Interviewer: The site has an aspartate on one of its strands, in a patch with a histidine, a phenylalanine and a leucine. It belongs to our target, a cupin type-2 domain-containing protein from Bdellovibrio bacteriovorus, possibly just one domain of it.

The target sequence is: MKIIKRAEFQHKQLSSQRTGEVFSRSVVLSELLGMQDVFVHHDIIVPGHRASSPHYHAEVEEFVFVIKGTATIHEGDEASFAKPGDCVVFFPQNENKHFVANDSNEDLEILVVSKSLNTVDVVY

The starting design, a 90-residue minibinder, is: MKLRIIEGKPSWKKNPDIIAMIDAIFDYFEENNVSPSSNLEENAKKLEKLIKEEFGVDMKIEAEKLEKAVRVTLKFNYQGEDEKYVLEIS

A model of the two together, with the target as the first chain:
Amino acid sequence: MKIIKRAEFQHKQLSSQRTGEVFSRSVVLSELLGMQDVFVHHDIIVPGHRASSPHYHAEVEEFVFVIKGTATIHEGDEASFAKPGDCVVFFPQNENKHFVANDSNEDLEILVVSKSLNTVDVVY
Amino acid sequence: MKLRIIEGKPSWKKNPDIIAMIDAIFDYFEENNVSPSSNLEENAKKLEKLIKEEFGVDMKIEAEKLEKAVRVTLKFNYQGEDEKYVLEIS
Repeated sequence: MKIIKRAEFQHKQLSSQRTGEVFSRSVVLSELLGMQDVFVHHDIIVPGHRASSPHYHAEVEEFVFVIKGTATIHEGDEASFAKPGDCVVFFPQNENKHFVANDSNEDLEILVVSKSLNTVDVVY
Repeated sequence: MKLRIIEGKPSWKKNPDIIAMIDAIFDYFEENNVSPSSNLEENAKKLEKLIKEEFGVDMKIEAEKLEKAVRVTLKFNYQGEDEKYVLEIS
């Protein structure tokens, strides 16, 4: 059994040097816990930001759980809100690219879970 | 052609710049049909130049032939941290 406490989370600011866009603050919990088969990260998205640019996955299901705040869930031309306790799945091979945004005035916290792969699975 | 990341911080999966650089390396291998029989030292130097020009990153690239693949080691500083990734491309 291995335990990390919430106070030990050390989020890093994600951004793209190519585009200049600033995304979520993220911590890879699976890395801190030494997990091999499951990829887990906790993200904080400030108002007006999104967790990532639009993308889809070739092979993995991506599970999102809303911890705090209100998420705007985008897939293709569709958008829906998710509130604390709601969960979302993005299925692989769906070329309708997806992303999570924070269009609210408070911080958004999400937990993201997927199968761990050792190849590039994301398509932008 | 297939790519595997066999060594590197799992957090690469959240880093769009690192993903883009790895994709650019893989695209180079496909476009130039790089194989274990290719001049790997020459291709590694061309890749270092390509990455510097496209991403502004001073990446050290070493390529080693395997029986059915090329093993590519990437070393670079990214946002103040030293990064190392090992790829297998077949």

How do the two meet?

Designer: That aspartate is the target's D43, and it forms a salt bridge with K14 on the binder's first helix. The binder's first strand runs along the target's N118 and T119, while its second helix meets the loop around the target's S16 and Q17. All structures and binding effects here are model predictions, so experiments might show something different.

Interviewer: Round one is L3Y. What happens?

Designer: Predicted affinity falls relative to the start. L3, on the first strand, hydrogen bonds through its backbone to the target's T119, and with tyrosine the binder has no dependable placement. Tyrosine has the same backbone, so I suspect its larger ring fits poorly here. L3 stays.

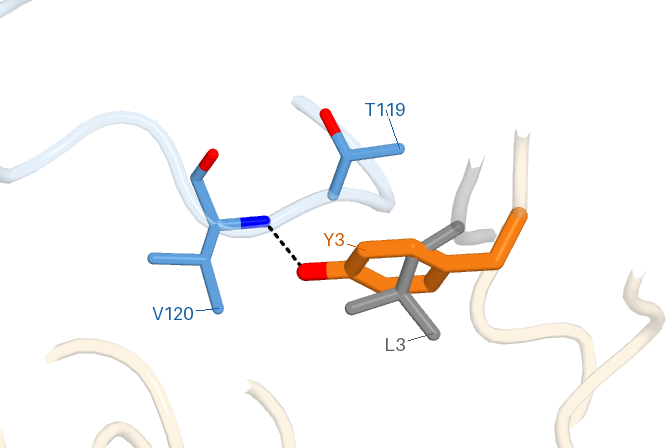
L3Y near target T119 and V120, with the old side chain gray, the new one orange and target residues blue, as in all the close-ups. These views use one predicted model apiece and draw its polar contacts as dashes; the discussion ignores those that don't recur across predictions.

Interviewer: What about S11R, D23Y and F55Y together?

Designer: The combination is expected to be a weaker binder. In the starting design, S11 grazes the target's V28 and E31, D23 grazes its V120, and F55 rests on its R18. Every replacement is larger, so crowding is possible, but the variant's pose is uncertain and no single edit can be blamed. The start remains the current lead.

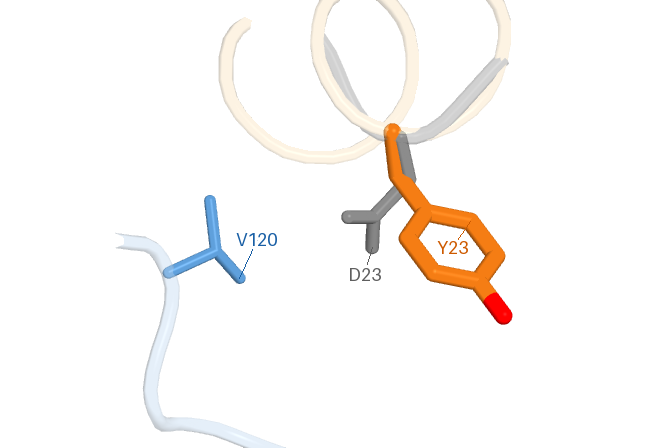
D23Y beside target V120, with the variant laid onto the earlier design's pose.

Interviewer: And I5Q, on the first strand?

Designer: It scores below the current lead and is dropped. I5 makes a backbone-to-backbone hydrogen bond with the target's N118 and lies against N118 and T119. The glutamine variant cannot be placed reliably. Isoleucine is branched, greasy and well suited to strands, so it may steady that pairing better than a flexible polar residue does.

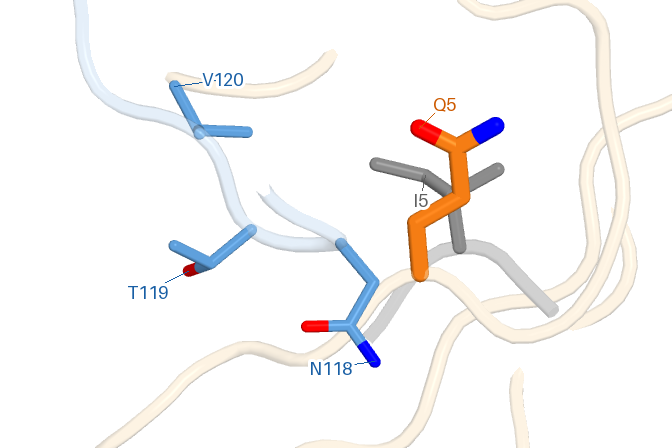
I5Q with target N118, T119 and V120.

Interviewer: Round four combines W12V, K13D and P16Y. How does it fare?

Designer: Computed binding goes down, so none is kept. W12 covers the target's T119 and V120, and P16 sits against its F23. K13 lies along the target's F39 and hydrogen bonds to S116 and the backbone of L117. Shrinking the tryptophan, reversing the charge or adding a ring could each matter, and with no clear pose I cannot separate them.

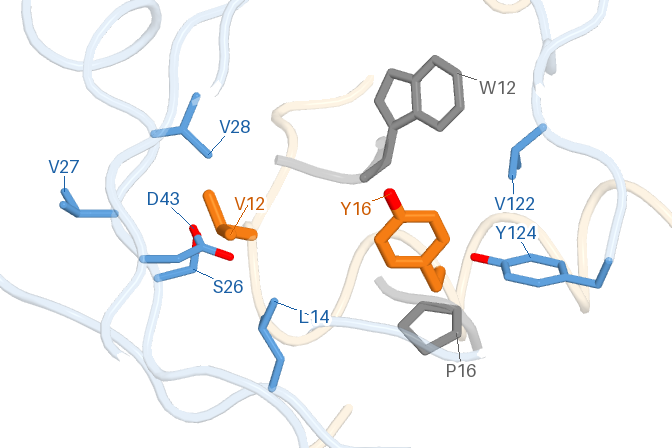
W12V and P16Y laid onto the earlier design's pose, with target residues including L14, V28, V122 and Y124.

Interviewer: What does K13E do alone?

Designer: It is predicted to be deleterious, and K13 stays. Lysine donates hydrogen bonds to the target's S116 and L117, whereas a charged glutamate can only accept them. The variant has no well-defined pose, but a plausible reading is that negative charge is unwelcome here, in the neighborhood of the target's D43.

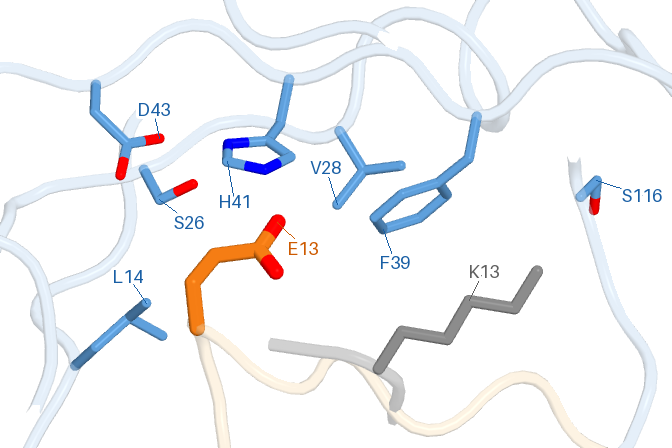
K13E laid onto the earlier design's pose, with target F39, H41, D43 and S116.

Interviewer: Round six is K14R. What is the result?

Designer: Predicted affinity rises, and this becomes the current lead. Arginine keeps the lysine's packing against the target's L14, F39 and H41, along with the salt bridge to D43. It also adds hydrogen bonds to the target's S24 and H41. Its broad guanidinium group can donate in several directions, which probably lets it serve the acid and its polar neighbors at once.

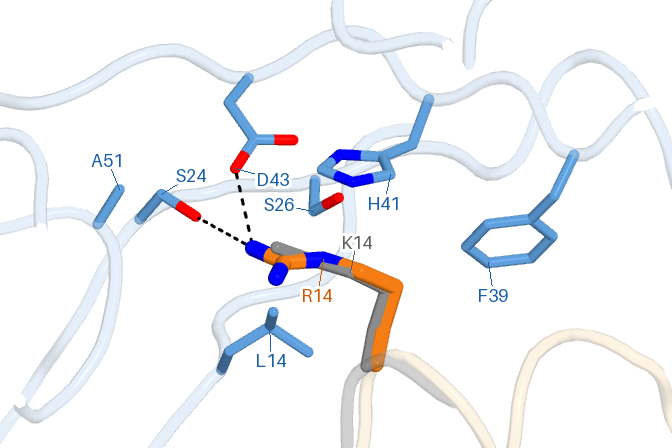
K14R among target L14, S24, F39, H41 and D43.

Interviewer: Then come K13R, R14W and Y78F. What do they do?

Designer: That variant scores far below the current lead and is discarded. Tryptophan at 14 cannot form a salt bridge with the target's D43, making it my main suspect. However, the round also alters K13, with its bonds to the target's S116 and L117, and Y78, which brushes its Q17. The pose is unresolved, so that remains a suspicion.

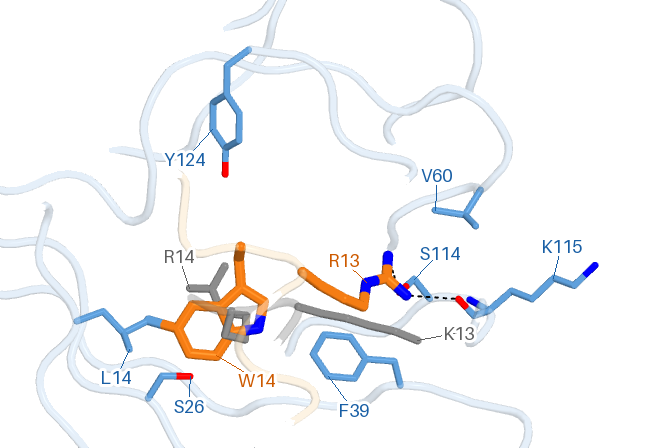
R14W and K13R, with target residues including L14, S26 and F39.

Interviewer: How about R4G?

Designer: It is expected to be a stronger binder, and it becomes the current lead. Position 4, on the first strand, only skims the target's N118, whether as arginine or glycine. The contacts do not explain the gain.

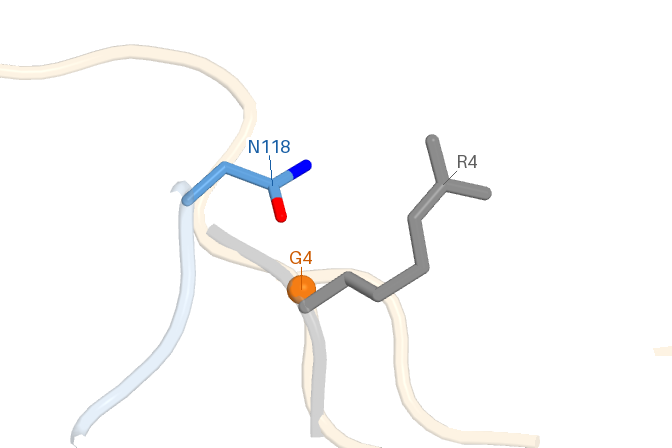
R4G next to target N118.

Interviewer: Round nine tries F55Y by itself. What happens?

Designer: The edit is predicted to be neutral, so F55 stays. On the third helix, either ring lies against the target's R18. Aromatic faces suit arginine, and the added hydroxyl seems to contribute little. That hints that the other edits caused round two's drop, although the background design has since changed.

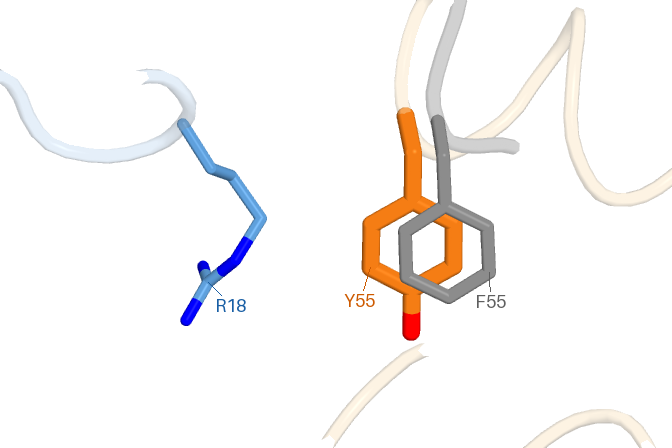
F55Y against target R18.

Interviewer: What about D17L, on the second helix?

Designer: Computed binding goes down sharply, and the edit is rejected. In the current lead, D17 nestles against the target's S16 and R18, hydrogen bonding to S16 and to the backbone of Q17 and R18. Leucine is similar in size but its side chain cannot make those bonds, which may be why the variant finds no convincing pose.

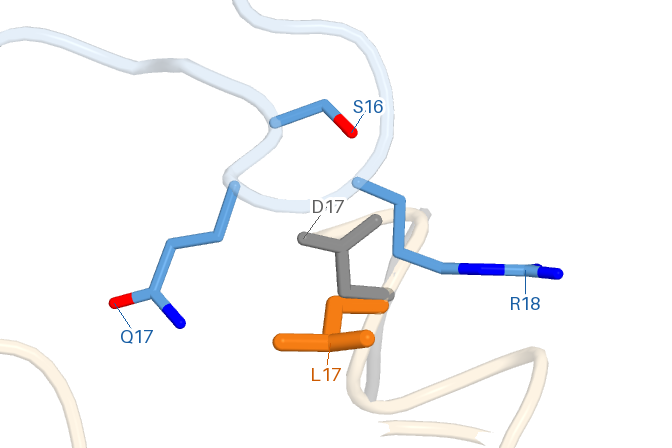
D17L laid onto the earlier design's pose, with target S16, Q17 and R18.

Interviewer: And D17H at the same position?

Designer: Predicted affinity falls steeply here too, so D17 stays. The placement is again unreliable. Histidine can hydrogen bond, but it is bulkier and lacks the negative charge. Together the two substitutions suggest that this target loop favors a compact carboxylate able to accept bonds from its serine and backbone amides.

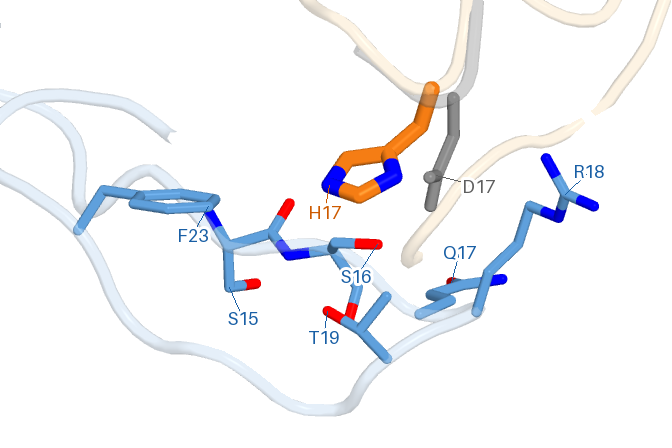
D17H laid onto the earlier design's pose, with target S15 through T19 and F23.

Interviewer: Round twelve is A63M. What comes of it?

Designer: It scores about level with the current lead and is not adopted. Neither alanine nor methionine at this spot on the second strand keeps any lasting contact with the target, so the larger side chain apparently has nothing to add.

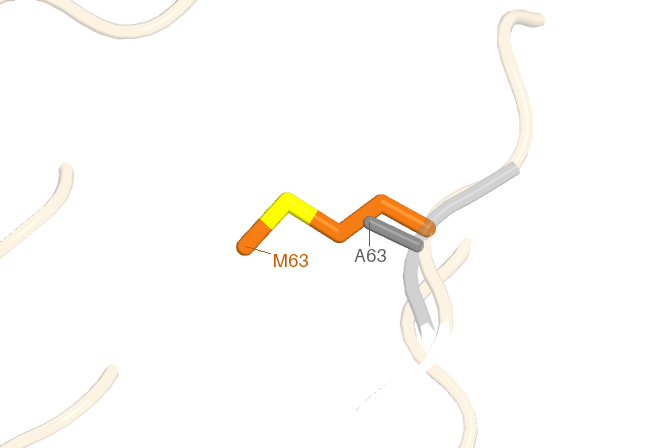
A63M, with no target residue close enough to be drawn.

Interviewer: How does Q79E do?

Designer: It is expected to be a weaker binder, so Q79 is retained. From a binder loop, Q79 hydrogen bonds to the side chain and backbone of the target's S15, packs against Q17, and bonds to Q17 through its own backbone. Glutamate keeps only a glancing touch on Q17. The shapes are nearly identical, so the likely cause is losing the amide's donor group, gaining a charge, or both.

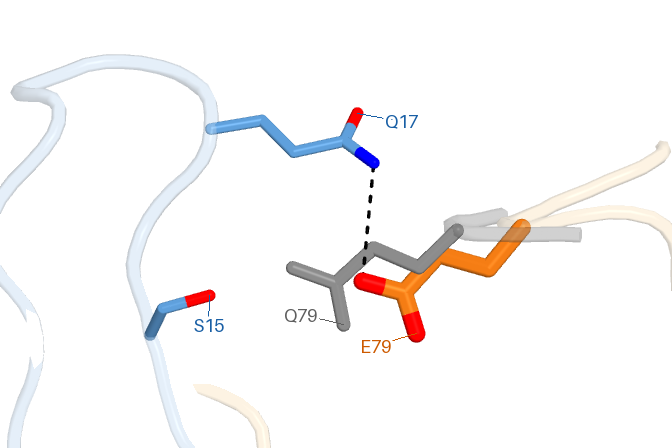
Q79E with target S15 and Q17.

Interviewer: What about S11K, A20L and Y78Q together?

Designer: They are predicted to be strongly deleterious, and all are left behind. In the current lead, S11 is at the fringe of the target's V28 and E31, A20 just reaches its R18, and Y78 now packs against its Q17. Enlarging the small residues or removing the ring could disturb the fit, but the pose is too uncertain to say which.

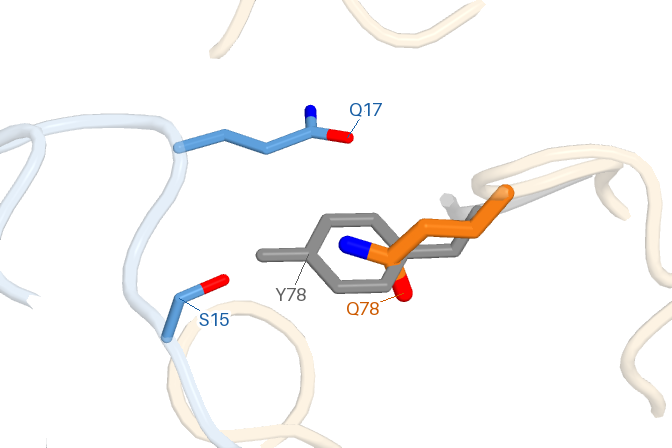
Y78Q laid onto the earlier design's pose, with target S15 and Q17.

Interviewer: Round fifteen is D23K. What is the outcome?

Designer: Computed binding goes up, giving a new current lead. D23, on the second helix, grazes the target's V120, while lysine makes no persistent target contact. No new interaction accounts for the gain. A change in overall charge or helix stability might, but that is conjecture.

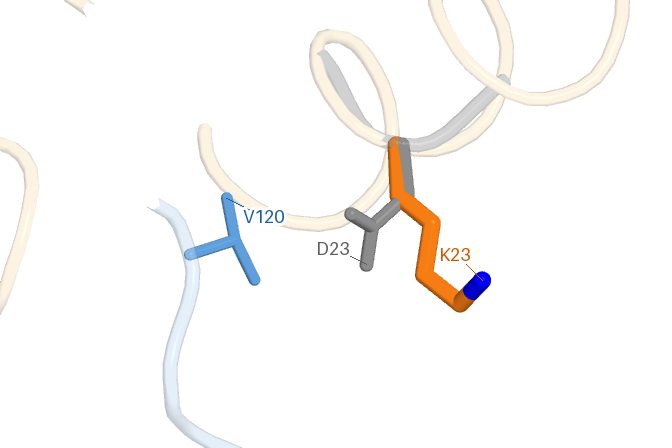
D23K near target V120.

Interviewer: And W12M, K13S and F55M?

Designer: Predicted affinity is essentially unchanged, and the current lead stands. M12 and S13 give up their predecessors' target contacts, while M55 still rests on the target's R18. The binder's R14 loses the target's L14 and S24 but gains a hydrogen bond to its S26. Meanwhile the binder's S11 settles against the target's V28, and its N15 against L14.

Those gains may offset the losses. So W12 and K13 are replaceable in this combination, which suggests that K13E's drop involves the added acid as well as any lost bonds.

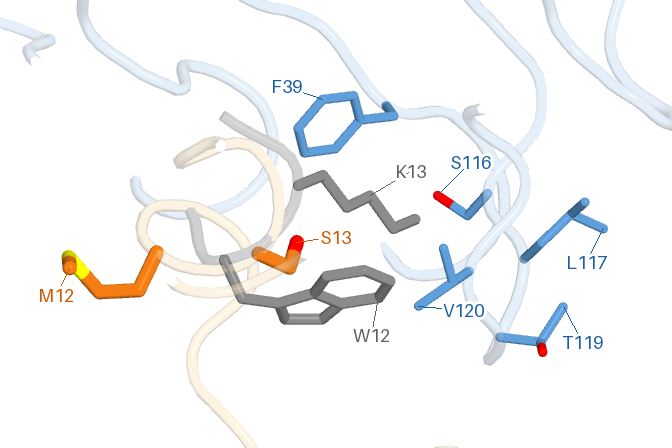
K13S and W12M with target F39, S116, L117, T119 and V120.

Interviewer: Round seventeen brings K9P, P10Q and P16E. How do they fare?

Designer: The variant scores above the current lead, and all three are carried forward. Position 9 skims the target's E31 before and after. P10 simply leans on E31, whereas Q10 packs against the target's S30, E31 and F39. It hydrogen bonds to S30 and the backbones of E31 and M35, and its own backbone bonds to E31.

P16 by now only brushes the target's S16, F23 and Y124. E16 lies against the target's F23, S53 and Y124, bonding to both the side chain and backbone of S53. A salt bridge between the binder's E81 and the target's K12 disappears. Longer polar side chains plausibly reach partners that proline cannot, but no edit is tested alone.

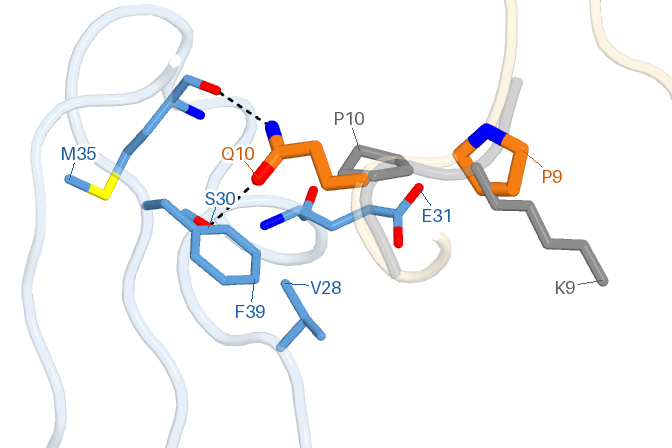
P10Q and K9P with target V28, S30, E31, M35 and F39.

Interviewer: Which design is best overall?

Designer: That one, carrying R4G, K9P, P10Q, K14R, P16E and D23K. It is expected to be a far stronger binder than the start, and its interface is modelled with confidence.

Its sequence is: MKLGIIEGPQSWKRNEDIIAMIKAIFDYFEENNVSPSSNLEENAKKLEKLIKEEFGVDMKIEAEKLEKAVRVTLKFNYQGEDEKYVLEIS

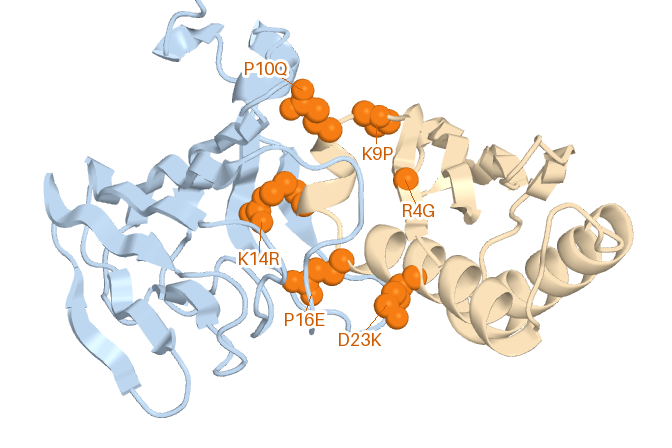
The whole final complex, with the target pale blue, the binder pale orange and side chains that differ from the start as orange spheres.

Interviewer: So what does this target want from a binder?

Designer: The predictions favor arginine at binder position 14, pairing with the target's D43 and bonding to its S24 and H41. For the target's loop from S15 to R18, they favor aspartate at 17 and a neutral amide at 79, with phenylalanine or tyrosine at 55 against R18. Leucine at 3 and isoleucine at 5 suit the strand along the target's N118 and T119.

Glutamine at 10 and glutamate at 16 are favored as part of a set with proline at 9, reaching the target's S30 and S53 respectively. Glycine at 4 and lysine at 23 help in the model for unclear reasons, and positions 12 and 13 have some latitude. The predictions argue against glutamate at 13 or 79, tyrosine at 3, glutamine at 5 and, most strongly among single edits, replacing the aspartate at 17 with leucine or histidine.